# Editing a minibinder against orotate phosphoribosyltransferase

A surface that mixes aromatic rings, exposed backbone and charges of both signs poses a chemical problem: a binder has to cover the nonpolar parts without stranding polar groups away from water. This site on orotate phosphoribosyltransferase from Candidatus Marsarchaeota posed that problem for a 70-residue minibinder.

Target sequence: MEIAKRLYQQGAIVFGSFTLNSGIKSPVYLDLRVLPSYPDVFRELVELSLKRLHELNFDTLAGVATGGLPWASVISYALSKPLVYVREESKEHGRRSLVEGALKGGESVLVVDDVATTGSSLAKAVDVLRSARCVVNYAFVIVDREQGALELLRSKRVQLLRLFTLKEILSSLCTQENPRDVQLKAKEALTWLKTEPLGVKEM

Starting binder: LSVEQAMAFVNRQPGPKIPQARAVLRAILEAESGDADDGDPDSERATMEPEEALADILTPEQLAQLRALQ

This is the structural model for those sequences.
Amino acid sequence: MEIAKRLYQQGAIVFGSFTLNSGIKSPVYLDLRVLPSYPDVFRELVELSLKRLHELNFDTLAGVATGGLPWASVISYALSKPLVYVREESKEHGRRSLVEGALKGGESVLVVDDVATTGSSLAKAVDVLRSARCVVNYAFVIVDREQGALELLRSKRVQLLRLFTLKEILSSLCTQENPRDVQLKAKEALTWLKTEPLGVKEM
Amino acid sequence: LSVEQAMAFVNRQPGPKIPQARAVLRAILEAESGDADDGDPDSERATMEPEEALADILTPEQLAQLRALQ
């Protein structure tokens, strides 16, 4: 999978020792926000996304700000479907999710983001869209980190679609075509990803 | 060493891992901003010193040059 190598080379995947906002300690950091600056890889990922989505039945896209907006925008343009977006408002008395754009009520909405970790941002978008009387059956991300989003969204009756999982990306980076230091870091991250204690997950 | 000094150094460097170096420094810079996305668990950021974050990314020569800026 040449996409994984390009994601690494462009700095969308970085190995190290990180503490993510979720509190998860991770040997790998993902930042797909850099990808629109690289038109060749951006175009290729958009085309893969369109192949995944063109048969899917939905009326409107909702991009999750900010990382989801470039993807939702080009998909909306290519499929000729309306676009709204979900953002957080940090005013007065705290944060809440807001929908920007026009909704009629009753639309089937596809929620789009770049990366899913715990799924919290996607779940908030689902909730605010349903409060606006929309139907949400699907969410779509470029990369699913496999750290809870699938289960959270399933509990909300939302099917999470993804181009790639973190496991798939790391497995591809372990192959001989990559530099040896990248292979070793990817193998270490794969081992980390597979160590999910059953009791922790089912608590 | 500030994240701004580290970024200026990295922006002058050649090499195939420089995009990774920029990405980790952006994550640190965003953590230092401490704004509206701070509580979003799906947001990714790094909470570590710039030199520590770069130790496994820069070449030994580049890391030595970075340390010499102190």

All structures were modeled, and the effects on binding were computed estimates, untested by experiment. Each round edited the best design so far, called the reference, and was judged against it.

## Round 1: A23M

With the starting reference as the baseline, A23M lowered predicted affinity. The edit replaced a methyl group in the binder's second helix with a long, flexible side chain. Neither version could be placed reliably on the target, so no contact explained the loss.

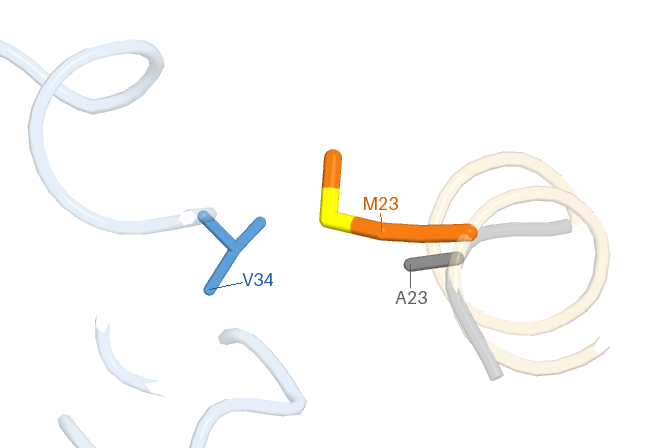
A23M near target Val34, with the old binder laid onto the new pose, the old side chain gray, the new one orange and the target residue blue. Dashes in these pictures mark polar contacts in a single prediction; only those that persist from model to model count as bonds in the text.

## Round 2: R26D

Predicted binding went down with R26D. This edit reversed a charge in the second helix and shortened the side chain. The binder's placement remained uncertain, leaving the cause open.

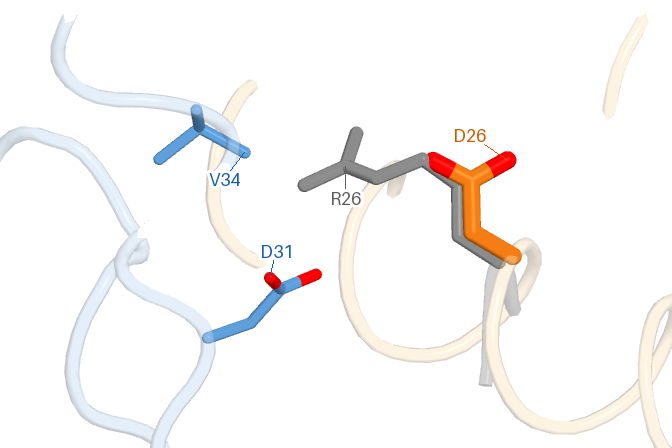
R26D with target Asp31 and Val34.

## Round 3: R26K

When R26K was introduced into the reference, modeled binding held steady. Binder Lys26 formed a salt bridge with target Asp31 but also lay near the positive target Arg33. Attraction and repulsion may have offset each other, although the reference offered no dependable pose for comparison. The edit was not kept.

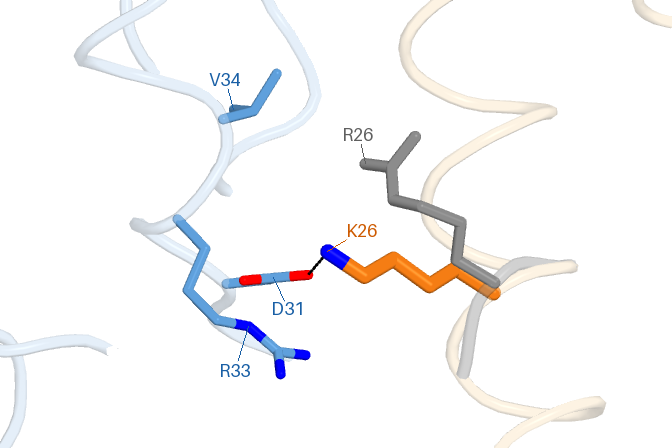
R26K with target Asp31, Arg33 and Val34.

## Round 4: A27R

The A27R variant was a worse predicted binder than the reference. It put a large cation in place of a small side chain in the second helix. With no trustworthy pose before or after, the decline could not be traced to an interaction.

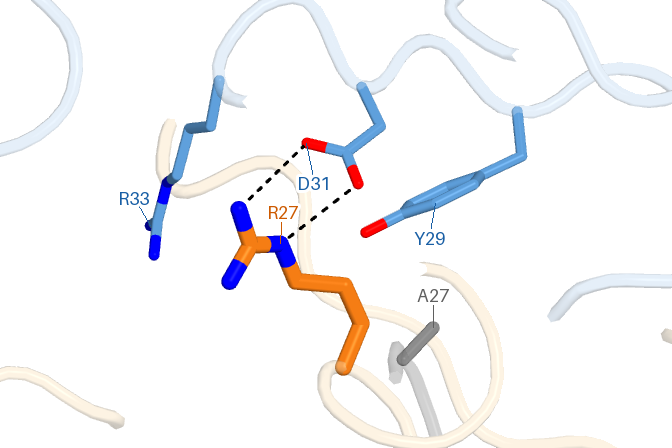
A27R with target Tyr29, Asp31 and Arg33.

## Round 5: E44D

With E44D, the binder was expected to grip the target about the same. The edit shortened an acidic loop side chain by one carbon. Binder Asp44 found no consistent partner on the target, and the reference stayed unchanged.

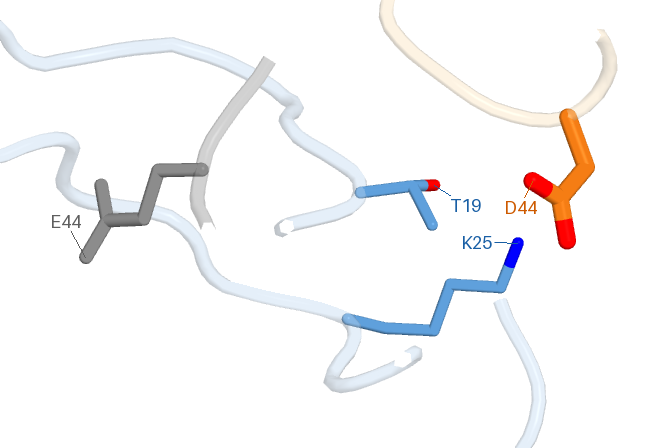
E44D with target Thr19 and Lys25, the old binder laid onto the new pose.

## Round 6: Q20L+I57M

Introducing Q20L+I57M was predicted to weaken binding. The pair removed an amide from the second helix and exchanged a branched loop side chain for an unbranched one. Neither design had a well-defined pose, and the effects of the two edits could not be separated.

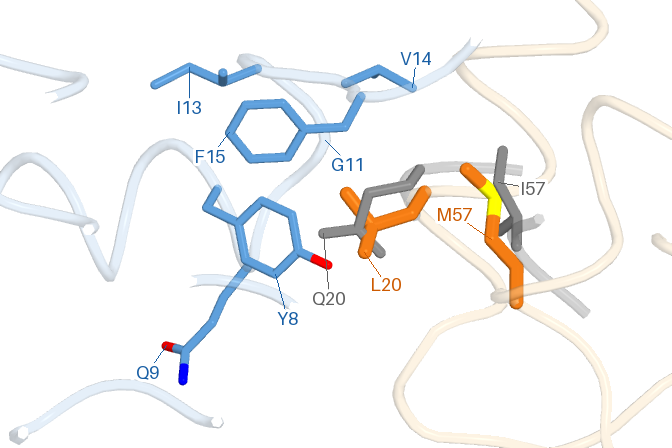
Q20L+I57M with target Tyr8, Gln9, Gly11, Ile13, Val14 and Phe15.

## Round 7: A46I

Relative to the reference, A46I greatly raised predicted affinity. Where the alanine version had lacked a reliable pose, Ile46 in the binder's loop rested against target Phe18 and Tyr29. Its larger, branched hydrocarbon probably covered aromatic surface that a methyl group could not reach, anchoring the loop. This variant became the reference.

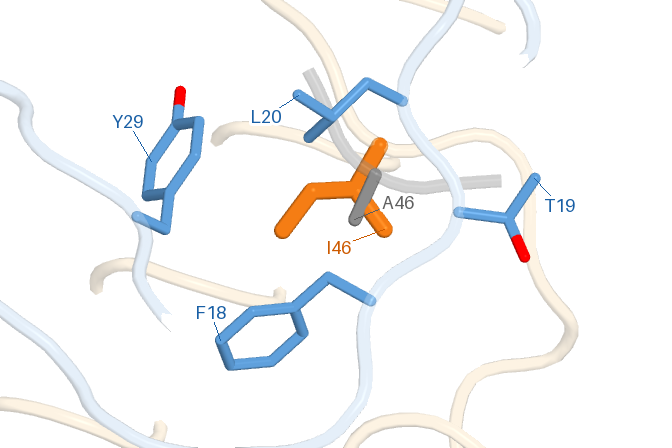
A46I with target Phe18, Thr19, Leu20 and Tyr29.

## Round 8: D37A+I46L

Computed binding went down with D37A+I46L, both in loop positions. Binder Asp37 had formed a salt bridge with target Arg95, whereas Ala37 had no lasting contact. Binder Leu46 still met target Phe18 and Tyr29, and added Leu20.

Elsewhere, binder Glu44 traded its salt bridge with target Arg145 for one with Arg33 and approached the target's acidic Asp31 and Asp114. Binder Pro19 and Gln20 lost their packing against target Gln10 and Tyr8, respectively. Either edit could have caused the decline, and both were dropped.

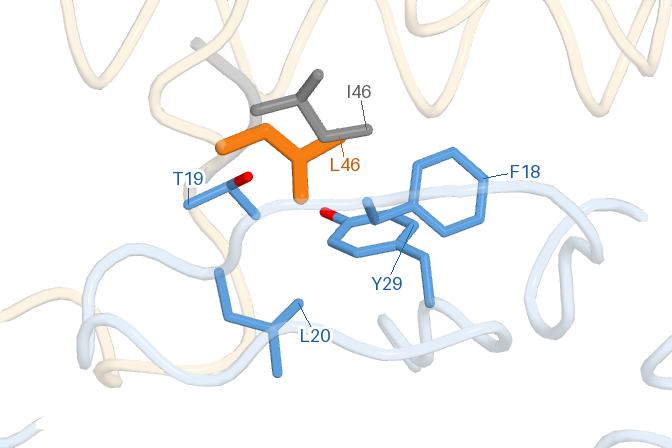
I46L with target Phe18, Thr19, Leu20 and Tyr29.

## Round 9: A23T

When A23T entered the reference, predicted binding improved. Ala23, in the binder's second helix, had only grazed target Gly11, Val14 and Tyr29. Threonine hydrogen-bonded to the backbone of that glycine and packed against the other two residues. Having both a hydroxyl and a methyl group apparently suited this mixed patch, even though binder Ile57 lost contact with target Phe18. The edit was carried forward.

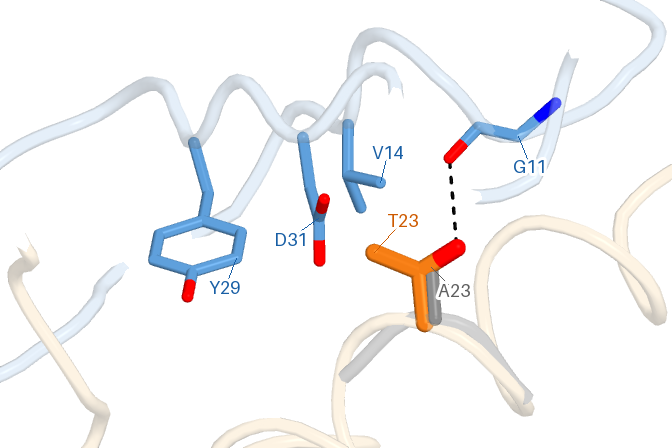
A23T with target Gly11, Val14, Tyr29 and Asp31.

## Round 10: V24F

The V24F variant was a far worse predicted binder than the reference. Val24, in the binder's second helix, had sat against target Phe18, and phenylalanine reached target Val14 as well. Binder Glu44 gained packing against target Tyr29, but binder Asp42 lost its packing against target Thr117 and its hydrogen bonds to the backbone of target Thr118 and Gly119. The bulky ring may have shifted the binder enough to disturb these polar contacts.

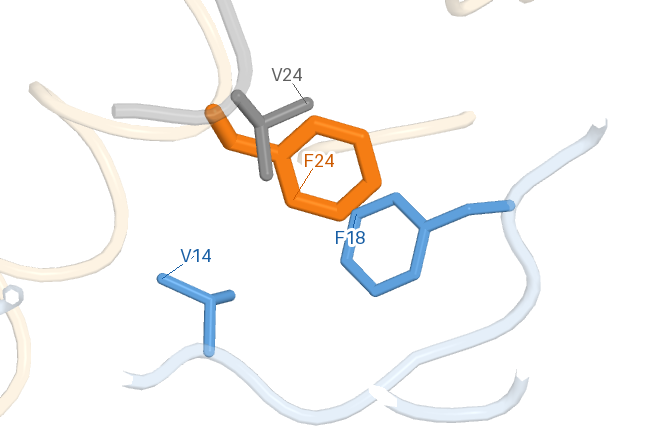
V24F with target Val14 and Phe18.

## Round 11: A53L

With A53L, the binder's modeled grip was much weaker. Ala53, in its third helix, had brushed target Phe18, and leucine only skimmed target Ser17 and Phe18. Although binder Glu44 gained contact with target Tyr29, binder Val24 came away from target Phe18, and binder Arg45 and Thr47 lost hydrogen bonds to target Asn21 and Leu20, respectively. The added bulk seemed to unsettle the interface while packing poorly itself.

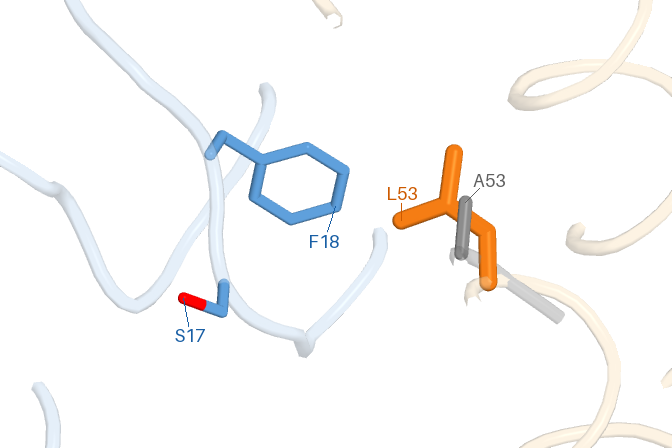
A53L with target Ser17 and Phe18.

## Round 12: T47S

Introducing T47S was expected to leave binding about the same. In the binder's loop, serine lost threonine's side-chain hydrogen bonds to the backbone of target Thr19 and Leu20. It preserved the main-chain pairing with target Thr19 and the packing against target Asn21, which perhaps mattered more. The reference kept threonine.

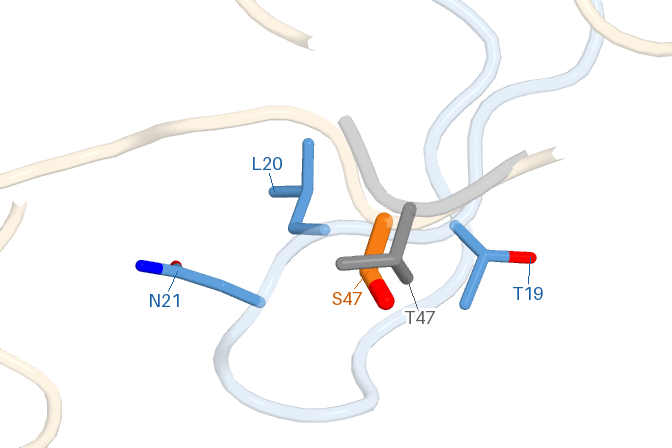
T47S with target Thr19, Leu20 and Asn21.

## Round 13: M48D

M48D kept predicted affinity at the level of the reference. Met48, in the binder's loop, had lain against target Ser17, Phe18 and Thr19. Aspartate gave up the serine contact but hydrogen-bonded to both the backbone and side chain of target Thr19, while binder Thr47 lost its bond to target Leu20. Gains and losses plausibly balanced, and methionine stayed.

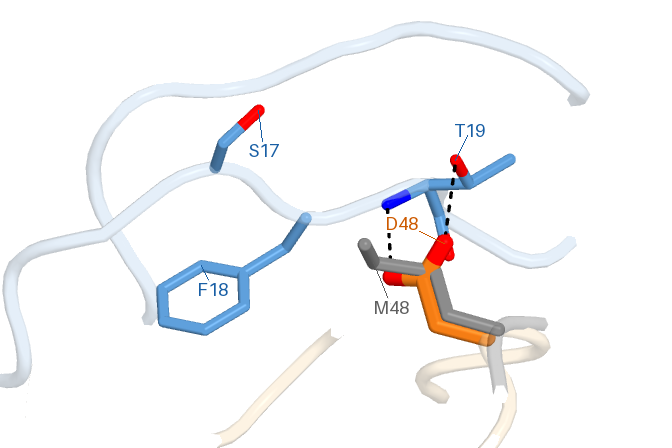
M48D with target Ser17, Phe18 and Thr19.

## Round 14: T23M

Predicted binding fell with T23M. Methionine reached further from the second helix, touching target Asp31 and Val34 as well as Gly11, Val14 and Tyr29, but it could not replace threonine's hydrogen bond to the Gly11 backbone. Binder Val24 gained contact with target Val14, while binder Glu30 neared the like-charged target Asp31. Because methionine had also fared worse than alanine in round 1, excess size was a likely factor alongside the missing hydroxyl.

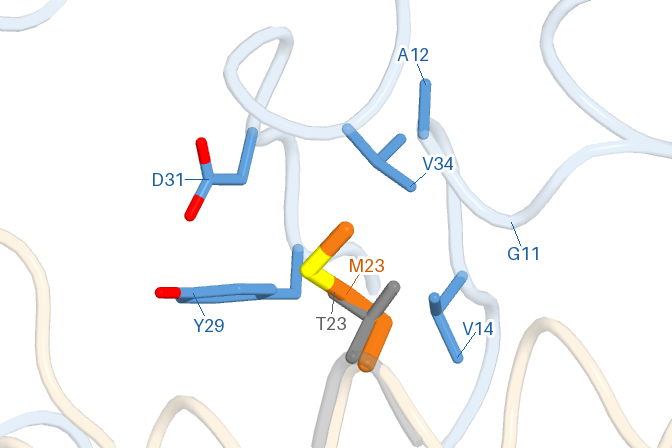
T23M with target Gly11, Ala12, Val14, Tyr29, Asp31 and Val34.

## Round 15: A27S+S43R

When A27S+S43R was introduced, computed binding improved. Ser27, in the binder's second helix, retained alanine's packing against target Tyr29 and added a hydrogen bond to it. In the binder's loop, Ser43 had lightly touched target Asn21, and Arg43 made only glancing contact with target Asn21, Ala65 and Ser121.

Binder Ile57 also regained target Phe18, while binder Arg26 came near the like-charged target Arg33. The new hydrogen bond was a plausible contributor, but neither edit was tested alone. Both were carried forward.

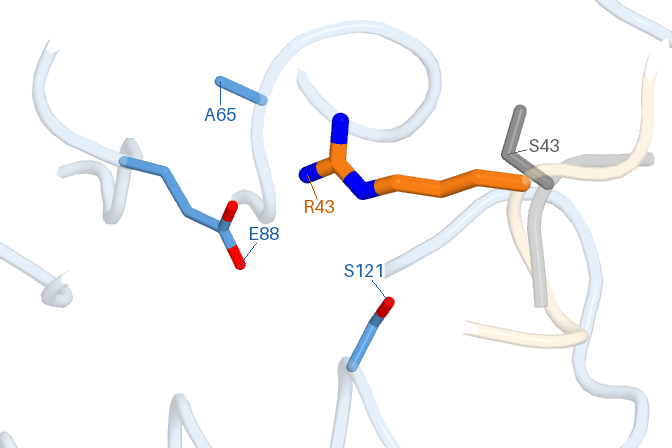
S43R with target Ala65, Glu88 and Ser121.

## Round 16: D37Q

The D37Q variant was predicted to bind about as well as the reference. In this reference, the binder's loop residue Asp37 merely grazed target Asn21, and glutamine did no more at target Ser90. Such marginal contacts may explain why removing the charge mattered little. The edit was not adopted.

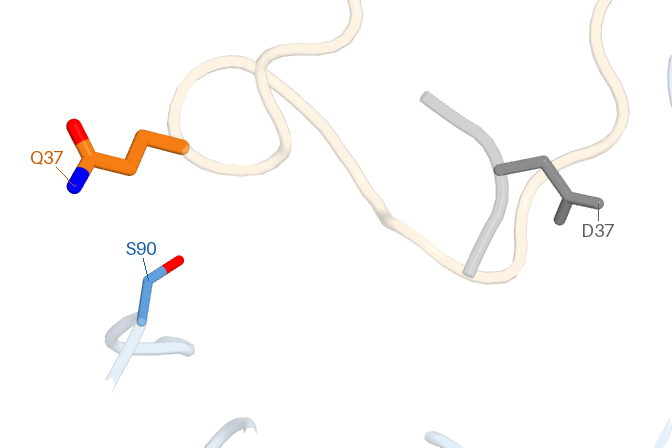
D37Q with target Ser90, the old binder laid onto the new pose.

## The resulting design: A23T+A27S+S43R+A46I

The best design overall came from round 15. It was predicted to bind far better than the start, and its interface was modeled with confidence.

Final binder: LSVEQAMAFVNRQPGPKIPQARTVLRSILEAESGDADDGDPDRERITMEPEEALADILTPEQLAQLRALQ

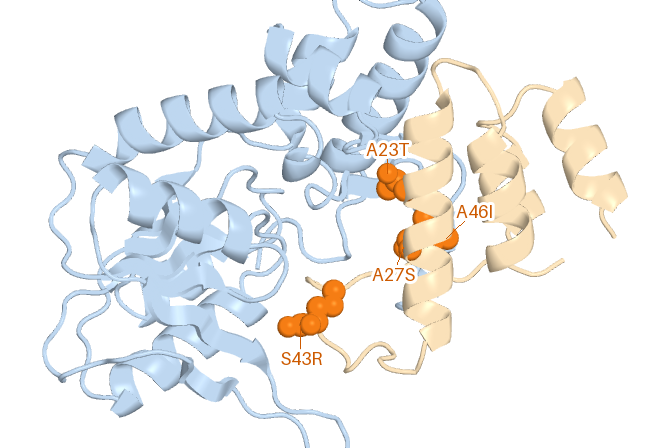
The whole final complex, with the target pale blue, the binder pale orange and the side chains that differ from the start as orange spheres.

## What the predictions favored

The predictions favored moderately sized hydrophobic side chains around target Phe18 and Tyr29. Binder Ile46 met both rings and gave the largest predicted gain, while binder Val24, Met48 and Ile57 also lined Phe18. Position 48 tolerated aspartate. Along the second helix, small hydroxyl-bearing residues combined packing with hydrogen bonding: binder Thr23 bonded to the backbone of target Gly11, and binder Ser27, favored only as tested with Arg43, bonded to target Tyr29.

Polar contacts completed the modeled interface. Binder Asp42 hydrogen-bonded to the target backbone from Thr117 to Ser120, and binder Arg45 and Thr47 paired their main chains with target Asn21 and Thr19. Binder Gln20 bonded to the backbone of target Tyr8, while binder Lys17, Glu30 and Glu44 formed salt bridges with target Asp181, Arg33 and Arg145, respectively. Most of these positions were never varied alone.

The main thing to avoid was extra bulk at binder positions 23, 24, 27 and 53, along with aspartate at 26. The models favored side chains just large enough to meet the target's aromatic patch while leaving the surrounding hydrogen bonds intact.